# Reshaping a nanobody loop against an AMP-binding enzyme domain

The surface this nanobody covers is built from helices, short stretches of strand and an exposed loop. Much of it is hydrophobic, with a glutamate on one side and basic residues on the other. It belongs to an AMP-binding enzyme C-terminal domain-containing protein from Eubacteriales.

Target sequence: MSIDSTEIHSEVRELEEIISLIQGVSDVVVISVHQSSGDSLLRAFVETEENNGLNAQSIINYCLRKSTRKCAPVSVTFGKIPRTPSGKVARQVLLEQFAVS

Starting nanobody: QVQLVESGGGLVQAGGSLRLSCAASGYISSIKYTGWYRQAPGKERELVAGIESSSGGTYYADSVKGRFTISRDNAKNTVYLQMNSLKPEDTAVYYCAAIAKRRLLKAYWGQGTQVTVSS

A model of the two together, with the target as the first chain:
């Protein structure tokens, strides 16, 4: 099992906290995703209870306004977040799900 | 990092014009979007106008459409807000903001410039 390369400081934790408190959000994970170009982008994956008023741009704007560093993930993707029984994100399953889409 | 310096604010009579400037320095190649926001006393900060770096696409709040024009001078790394037909309700502190994209999106803000429109 590879070590999680998204060991990104307080930015990831703060963004997950902010997004988790939005009405209608049931789960969130913010991870660094490597691109074929070699770059890394910070992306959010969000599970919602219902589809009222929530879209990727509104979540990004909320993060830019509310975070202490005025930052946000570069993208927000909606879907079910696969987790192991211990509650850890099943990173490979997540990446495969969204790479196919 | 990115620094933004606003200029051009001041006192103007209703019906008059002002031109605001927002000069960017630092890692300006990462800037994807630059916008002007305003905040009147006791009100929330609101987006007035914005411009996308790559497309040049523009956005305007309904309250300023037809009166304000946002433009960009890439050689000077400066975004302008031309404000015509000013009204007393345009009175506010105007802020320049830039959204940069690298590993994440990050907002940078200027210190603001006061615009006062007298009747």

Residues are numbered sequentially along each chain, without an antibody numbering scheme. Every structure and outcome here is computed, and nothing has been measured in a lab.

The nanobody starts out gripping the target with its third binding loop, CDR3, whose backbone forms hydrogen bonds with the target's Leu42, Lys70 and Ala72. All mutations are in the nanobody, and in CDR3 unless noted. Each variant is made from, and compared with, the best design so far, called the working design.

## K106S + A107E

The binder's Lys106 lightly brushes the target's Leu64, Arg69, Lys70 and Cys71, while Ala107 makes a backbone hydrogen bond with Lys70. With serine and glutamate in their places, predicted affinity is lower.

The variant has no reliable pose. A glutamate near the target's Lys70 looks attractive on paper, but the pair does not pay off, and either mutation could be responsible.

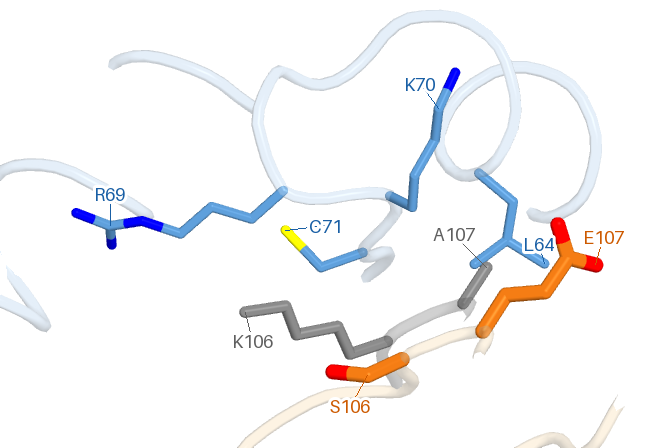
K106S + A107E beside the target's Leu64, Arg69, Lys70 and Cys71, with old side chains in gray, new ones in orange and target residues in blue. Here and below, any dashes link polar atoms that lie close in one sampled model; the discussion ignores those that don't recur across predictions.

## L104Q

Leu104 rests against the target's Leu42 and Cys71. Swapping it for glutamine makes computed binding go down, and the nanobody can no longer be placed with confidence. Glutamine is similar in size, but its polar amide is probably a poor match for these nonpolar neighbors.

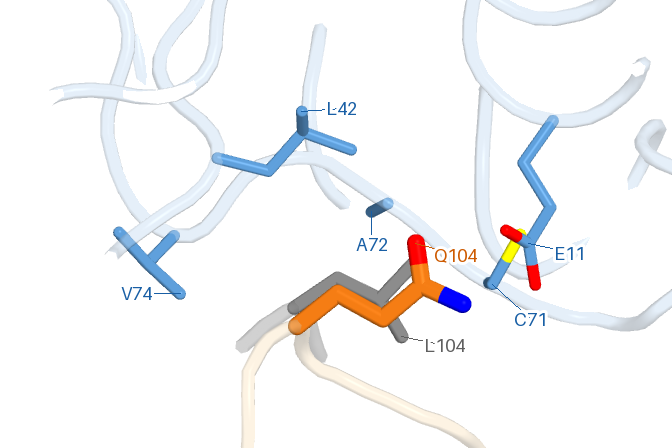
L104Q laid onto the earlier pose, near the target's Leu42, Cys71, Ala72 and Val74.

## I99A + L105F

Ile99 grazes the target's Leu64. Leu105 sits against Ile60, Ala72, Pro73 and Val74, and its backbone bonds to Ala72. Shrinking the first and making the second aromatic gives what is expected to be a much weaker binder.

No dependable pose emerges. The ring may be too bulky, or alanine may leave the loop unsupported.

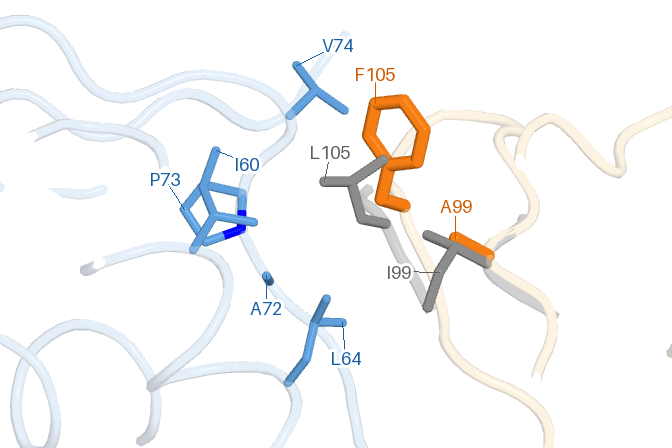
I99A + L105F laid onto the earlier pose, with the target's Ile60, Leu64, Ala72, Pro73 and Val74.

## I99Y

Here Ile99, with its slight touch on the target's Leu64, becomes tyrosine. The modelled interface deteriorates, and the pose is uncertain. So faint a contact explains little, but isoleucine's shape may matter to the loop itself.

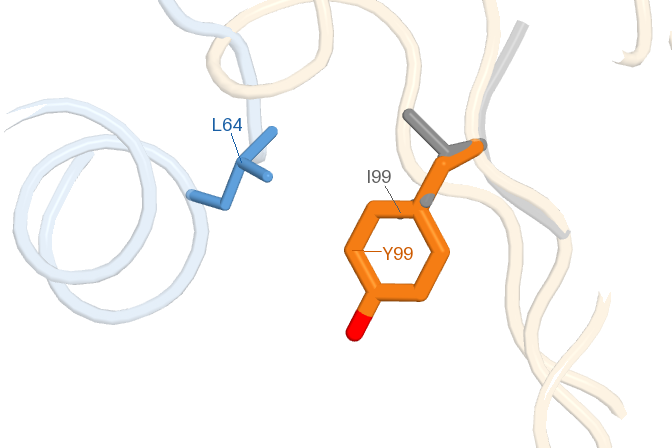
I99Y laid onto the earlier pose, next to the target's Leu64.

## L104W + L105A

Leu104, on the target's Leu42 and Cys71, grows to tryptophan, while Leu105, on Ile60 and the Ala72 to Val74 stretch, shrinks to alanine. Predicted affinity is far lower.

The complex has no trustworthy arrangement. Crowding at one position and a gap at the other are both plausible causes.

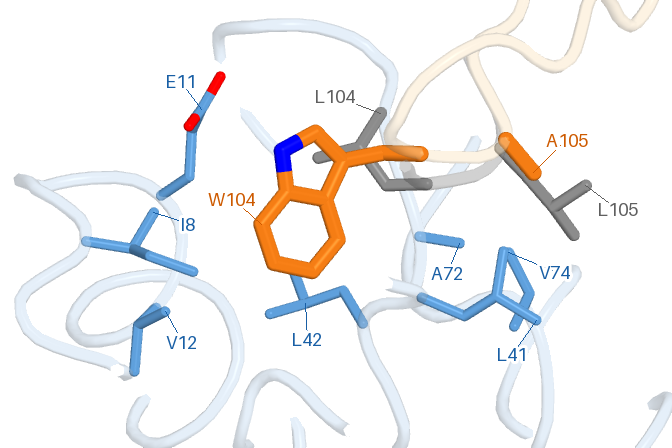
L104W + L105A laid onto the earlier pose, among target residues including Ile8, Leu42, Ala72 and Val74.

## R103L

Arg103 lies against the target's Ile8, forms a salt bridge with Glu11 and bonds backbone to backbone with Leu42. The leucine variant is expected to be a weaker binder.

Its position on the target is unresolved. Leucine could offer Ile8 a nonpolar partner, but it lacks arginine's reach and polar tip, which this spot seems to need.

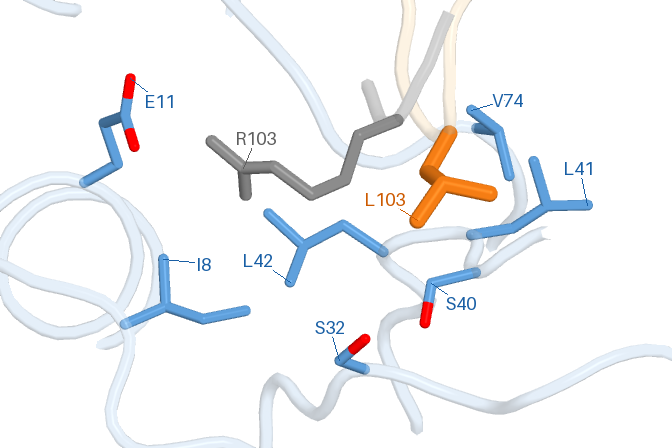
R103L laid onto the earlier pose, near the target's Ile8, Glu11, Ser40 and Leu42.

## R102T

Arg102 only skims the target's Leu41 and Val74. With threonine there, computed binding goes up sharply, and this becomes the working design.

Thr102 has just a light touch on Leu41, so the contacts do not explain the gain. One possibility is that a short, β-branched residue helps the loop hold an extended shape. Another is that it eases repulsion between the positively charged Lys101 and Arg103 on either side.

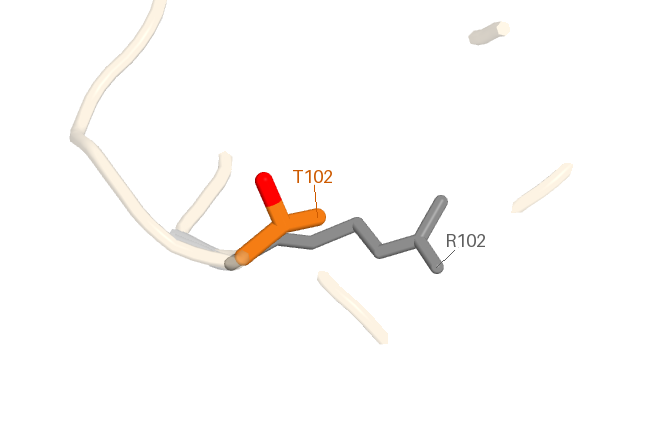
The binder's R102T, with no target residue close enough to draw.

## I99L + L105I

These mutations trade isomers. Ile99 is at the fringe of the target's Leu64, and Leu105 currently covers Ala72, Pro73 and Val74. The modelled interface deteriorates badly.

Leu99 now presses on Leu64. Ile105 keeps the backbone bond to Ala72 and reaches Ile60 and Leu64, but leaves Pro73. New contacts need not mean a better fit, and the moved branch points may strain the loop.

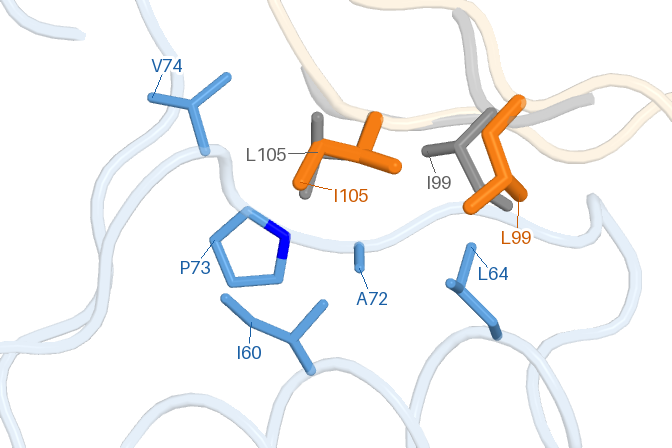
I99L + L105I with the target's Ile60, Leu64, Ala72, Pro73 and Val74.

## G57S + A107L

Gly57, in CDR2, has no lasting contact with the target, and Ala107 offers its backbone bond to Lys70. With serine and leucine, predicted affinity is higher, so both mutations join the working design.

Leu107 keeps that bond and settles against the target's Leu64, while the binder's Trp109 gains packing on Lys70. Ser57 still has no steady partner. Covering Leu64 is a plausible benefit, although neither mutation is tested alone.

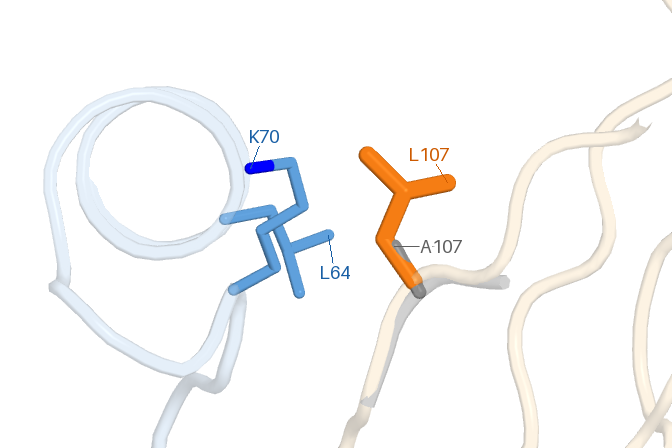
A107L beside the target's Leu64 and Lys70.

## R103G + L107M

Arg103 holds the salt bridge to the target's Glu11 and the backbone bond to Leu42, and Leu107 lies on Leu64. Changing them to glycine and methionine sends computed binding steeply down.

No convincing pose remains. Glycine cannot form the salt bridge and probably loosens the backbone, but methionine may share the blame.

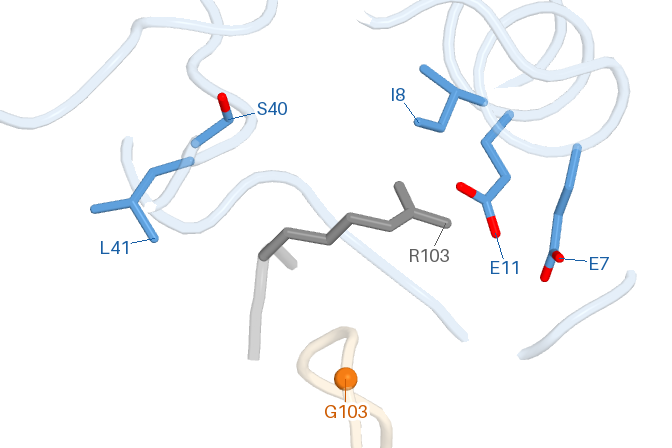
R103G laid onto the earlier pose, near the target's Ile8, Glu11, Ser40 and Leu41.

## L105M + L107D

Leu105 contacts the target's Ile60, Ala72, Pro73 and Val74, and Leu107 contacts Leu64 and Lys70. The variant with methionine and aspartate is expected to be a far weaker binder.

Its placement is doubtful. Aspartate would put a charge beside the hydrophobic Leu64, and flexible methionine may fit less snugly than leucine.

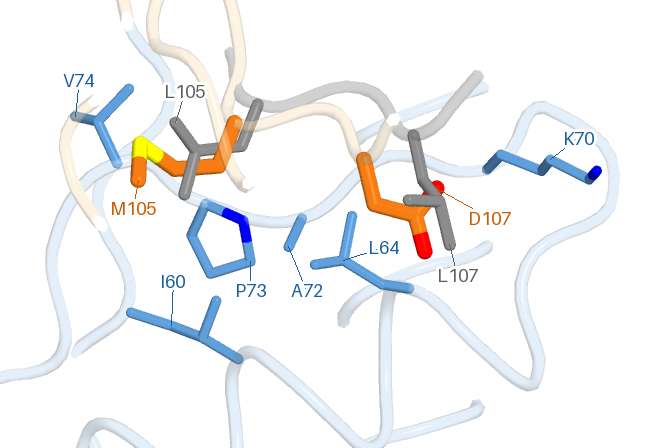
L105M + L107D with the target's Ile60, Leu64, Lys70, Ala72, Pro73 and Val74.

## I99L

In the current working design, Ile99 packs against the target's Leu64. Changed to leucine on its own, it yields a much lower predicted affinity and no secure pose.

The two side chains have the same atoms, which points to shape. Isoleucine branches right beside the backbone and may brace CDR3 in a way that leucine, tyrosine and alanine cannot.

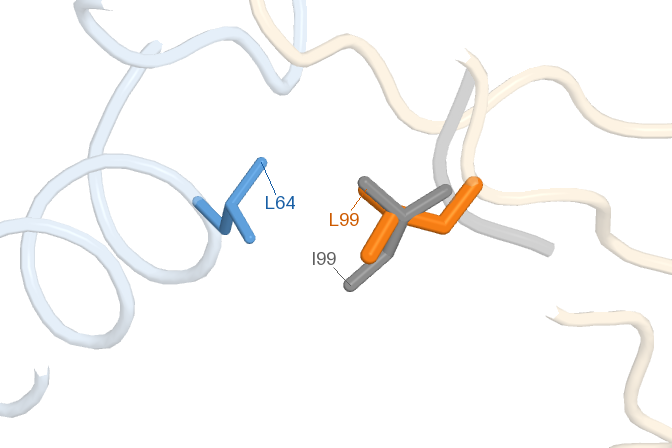
I99L next to the target's Leu64.

## L104A

Leu104, still seated on the target's Leu42 and Cys71, is trimmed to alanine. Computed binding drops a long way.

Ala104 only grazes Leu42, Cys71, Ala72 and Val74, and the binder's Trp109 loses its packing on Lys70. Together with the glutamine result, this suggests that the site needs both nonpolar character and enough bulk.

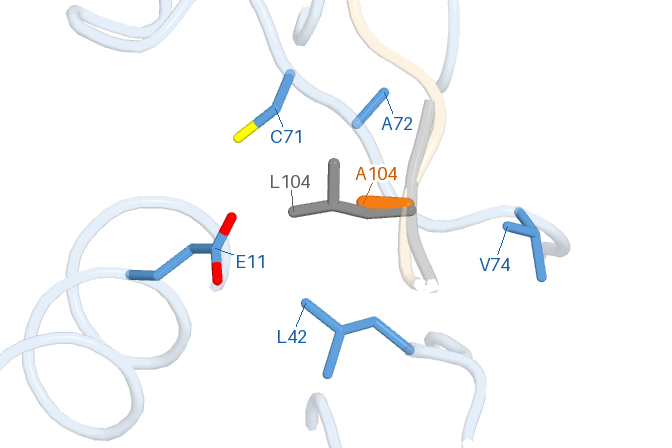
L104A among the target's Glu11, Leu42, Cys71, Ala72 and Val74.

## T102R

Thr102, now in faint contact with the target's Leu41 and Val74, returns to arginine. The modelled interface deteriorates.

Arginine brushes the same residues, so contacts again offer no explanation. The preference for threonine holds in this newer background and may arise within the loop.

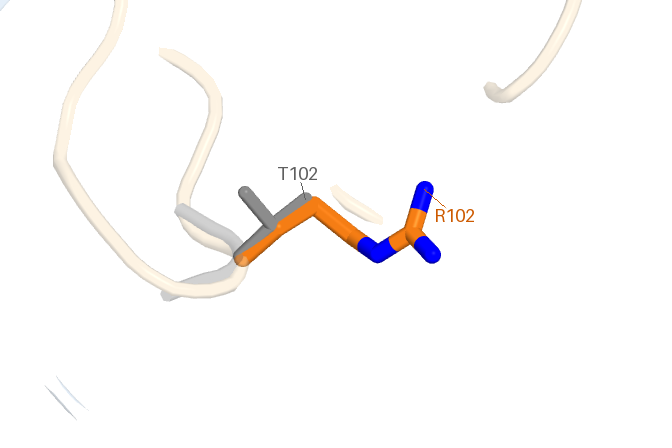
The binder's T102R, with no target residue near enough to show.

## L104V + L105I

Leu104 meets the target's Leu42 and Cys71, and Leu105 spans Ile60, Ala72, Pro73 and Val74. Making both β-branched leaves predicted affinity much lower.

Val104 keeps the same partners. Ile105 retains its backbone bond and gains Leu64, but stops packing on Ala72 and Pro73. Elsewhere, the binder's Ile99 loses its hold on Leu64 and Trp109 its hold on Lys70. The altered shapes may shift the whole loop.

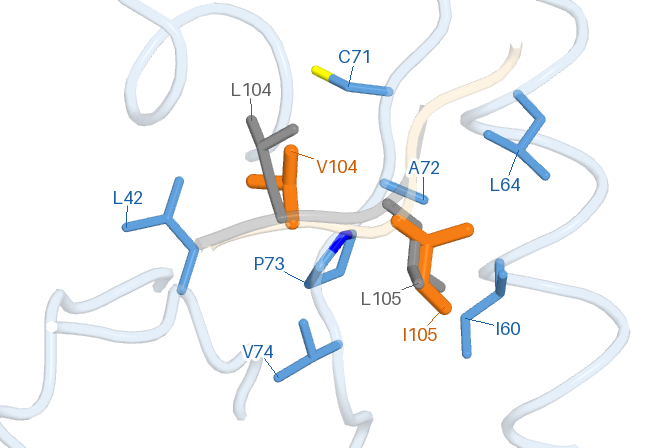
L104V + L105I with the target's Leu42, Ile60, Leu64 and Cys71 through Val74.

## K101L + K106Y

Lys101 leans on the target's Val74, and Lys106 sits loosely by Leu64, Arg69, Lys70 and Cys71. With leucine and tyrosine, the variant is expected to be a stronger binder, and it takes over as the working design.

Leu101 stays on Val74. Tyr106 packs on Glu11 and Cys71 and hydrogen-bonds to Glu11. The binder's Arg103 gives up its salt bridge with Glu11 and bonds instead to Ser32 and the backbone of Ser40. Leu104 gains Ile8, while Leu105 loses Ile60.

Leucine suits a nonpolar partner, and tyrosine replaces a lysine that lay near basic target residues. Either or both could account for the gain.

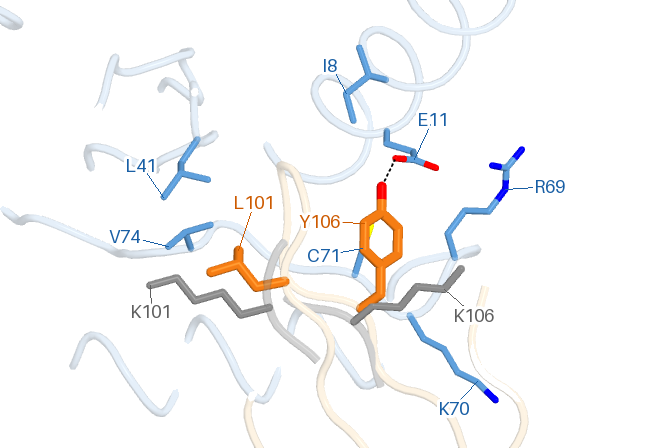
K101L + K106Y with target residues including Glu11, Arg69, Lys70, Cys71 and Val74.

## L105S

Leu105 covers the target's Ala72, Pro73 and Val74 and bonds to the Ala72 backbone. With serine, the modelled interface deteriorates severely, and no clear pose is found.

Serine could in principle make the same backbone bond, so the likely loss is leucine's close hydrophobic fit.

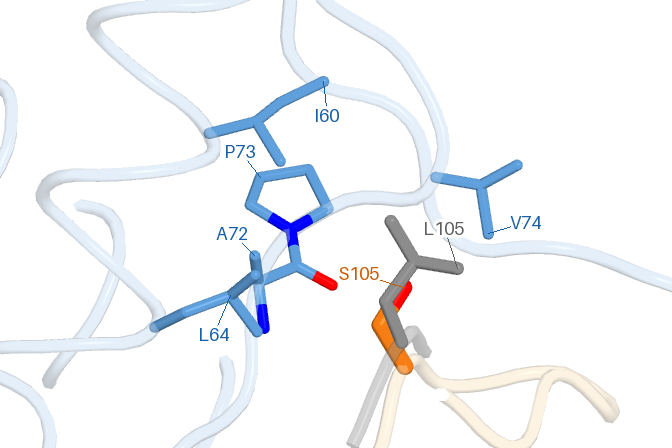
L105S laid onto the earlier pose, near the target's Ile60, Leu64, Ala72, Pro73 and Val74.

## L101F + Y106H

Leu101 rests on the target's Val74, and Tyr106 engages Glu11 and Cys71. Substituting phenylalanine and histidine makes computed binding fall heavily.

The nanobody has no well-defined position. Histidine may be too short to reach Glu11 as tyrosine does, or phenylalanine too large beside Val74.

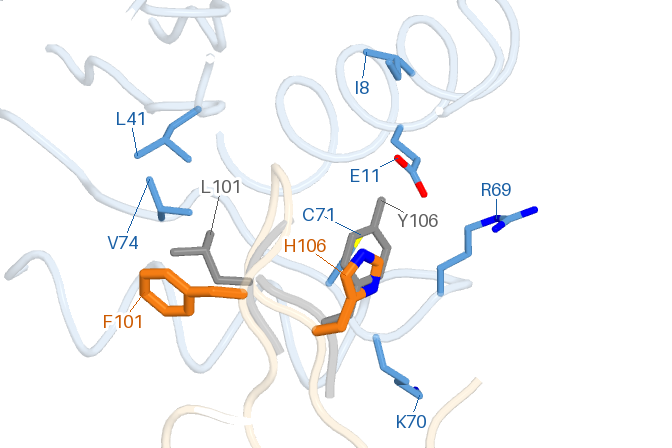
L101F + Y106H laid onto the earlier pose, with target residues including Glu11, Cys71 and Val74.

## What this target wants from a binder

The best design overall carries G57S + K101L + R102T + K106Y + A107L. Its predicted affinity is far higher than that of the starting nanobody, and its interface is modelled with confidence.

Final nanobody: QVQLVESGGGLVQAGGSLRLSCAASGYISSIKYTGWYRQAPGKERELVAGIESSSGSTYYADSVKGRFTISRDNAKNTVYLQMNSLKPEDTAVYYCAAIALTRLLYLYWGQGTQVTVSS

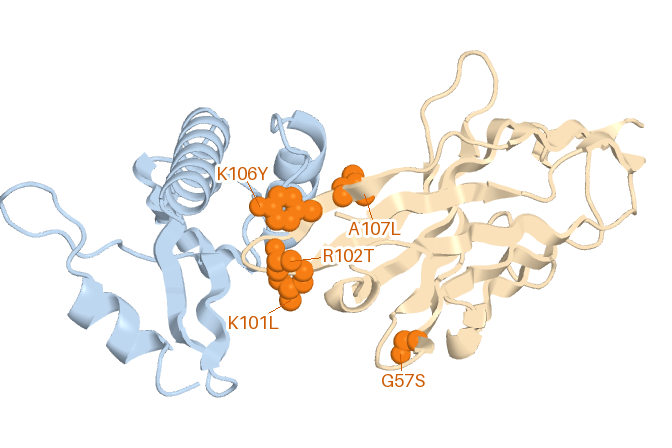
The whole final complex, with the target in pale blue, the binder in pale orange and side chains that differ from the start as orange spheres.

The predictions favor a CDR3 held by backbone hydrogen bonds, from binder positions 103, 105 and 107 to the target's Leu42, Ala72 and Lys70. Two leucines form its hydrophobic center. Leu104 sits among the target's Ile8, Leu15, Leu42, Cys71 and Ala72, and Leu105 covers Ala72, Pro73 and Val74.

Around that center, the predictions favor arginine at 103, whose polar tip ends up at the target's Ser32 and Ser40. They also favor isoleucine at 99 and threonine over arginine at 102, possibly for loop shape. Leu101 on the target's Val74, Tyr106 on Glu11 and Cys71, and Leu107 on Leu64 complete the interface, though each arrives as part of a pair.

The clearest things to avoid are small or polar replacements for the central leucines, and leucine at 99 or 103. Acidic residues at 107 and aromatic or β-branched ones at 104 or 105 also accompany lower predicted affinity, but only alongside other mutations. Hydrophobicity alone is not enough here, since even exchanging isoleucine for leucine can carry a large predicted cost.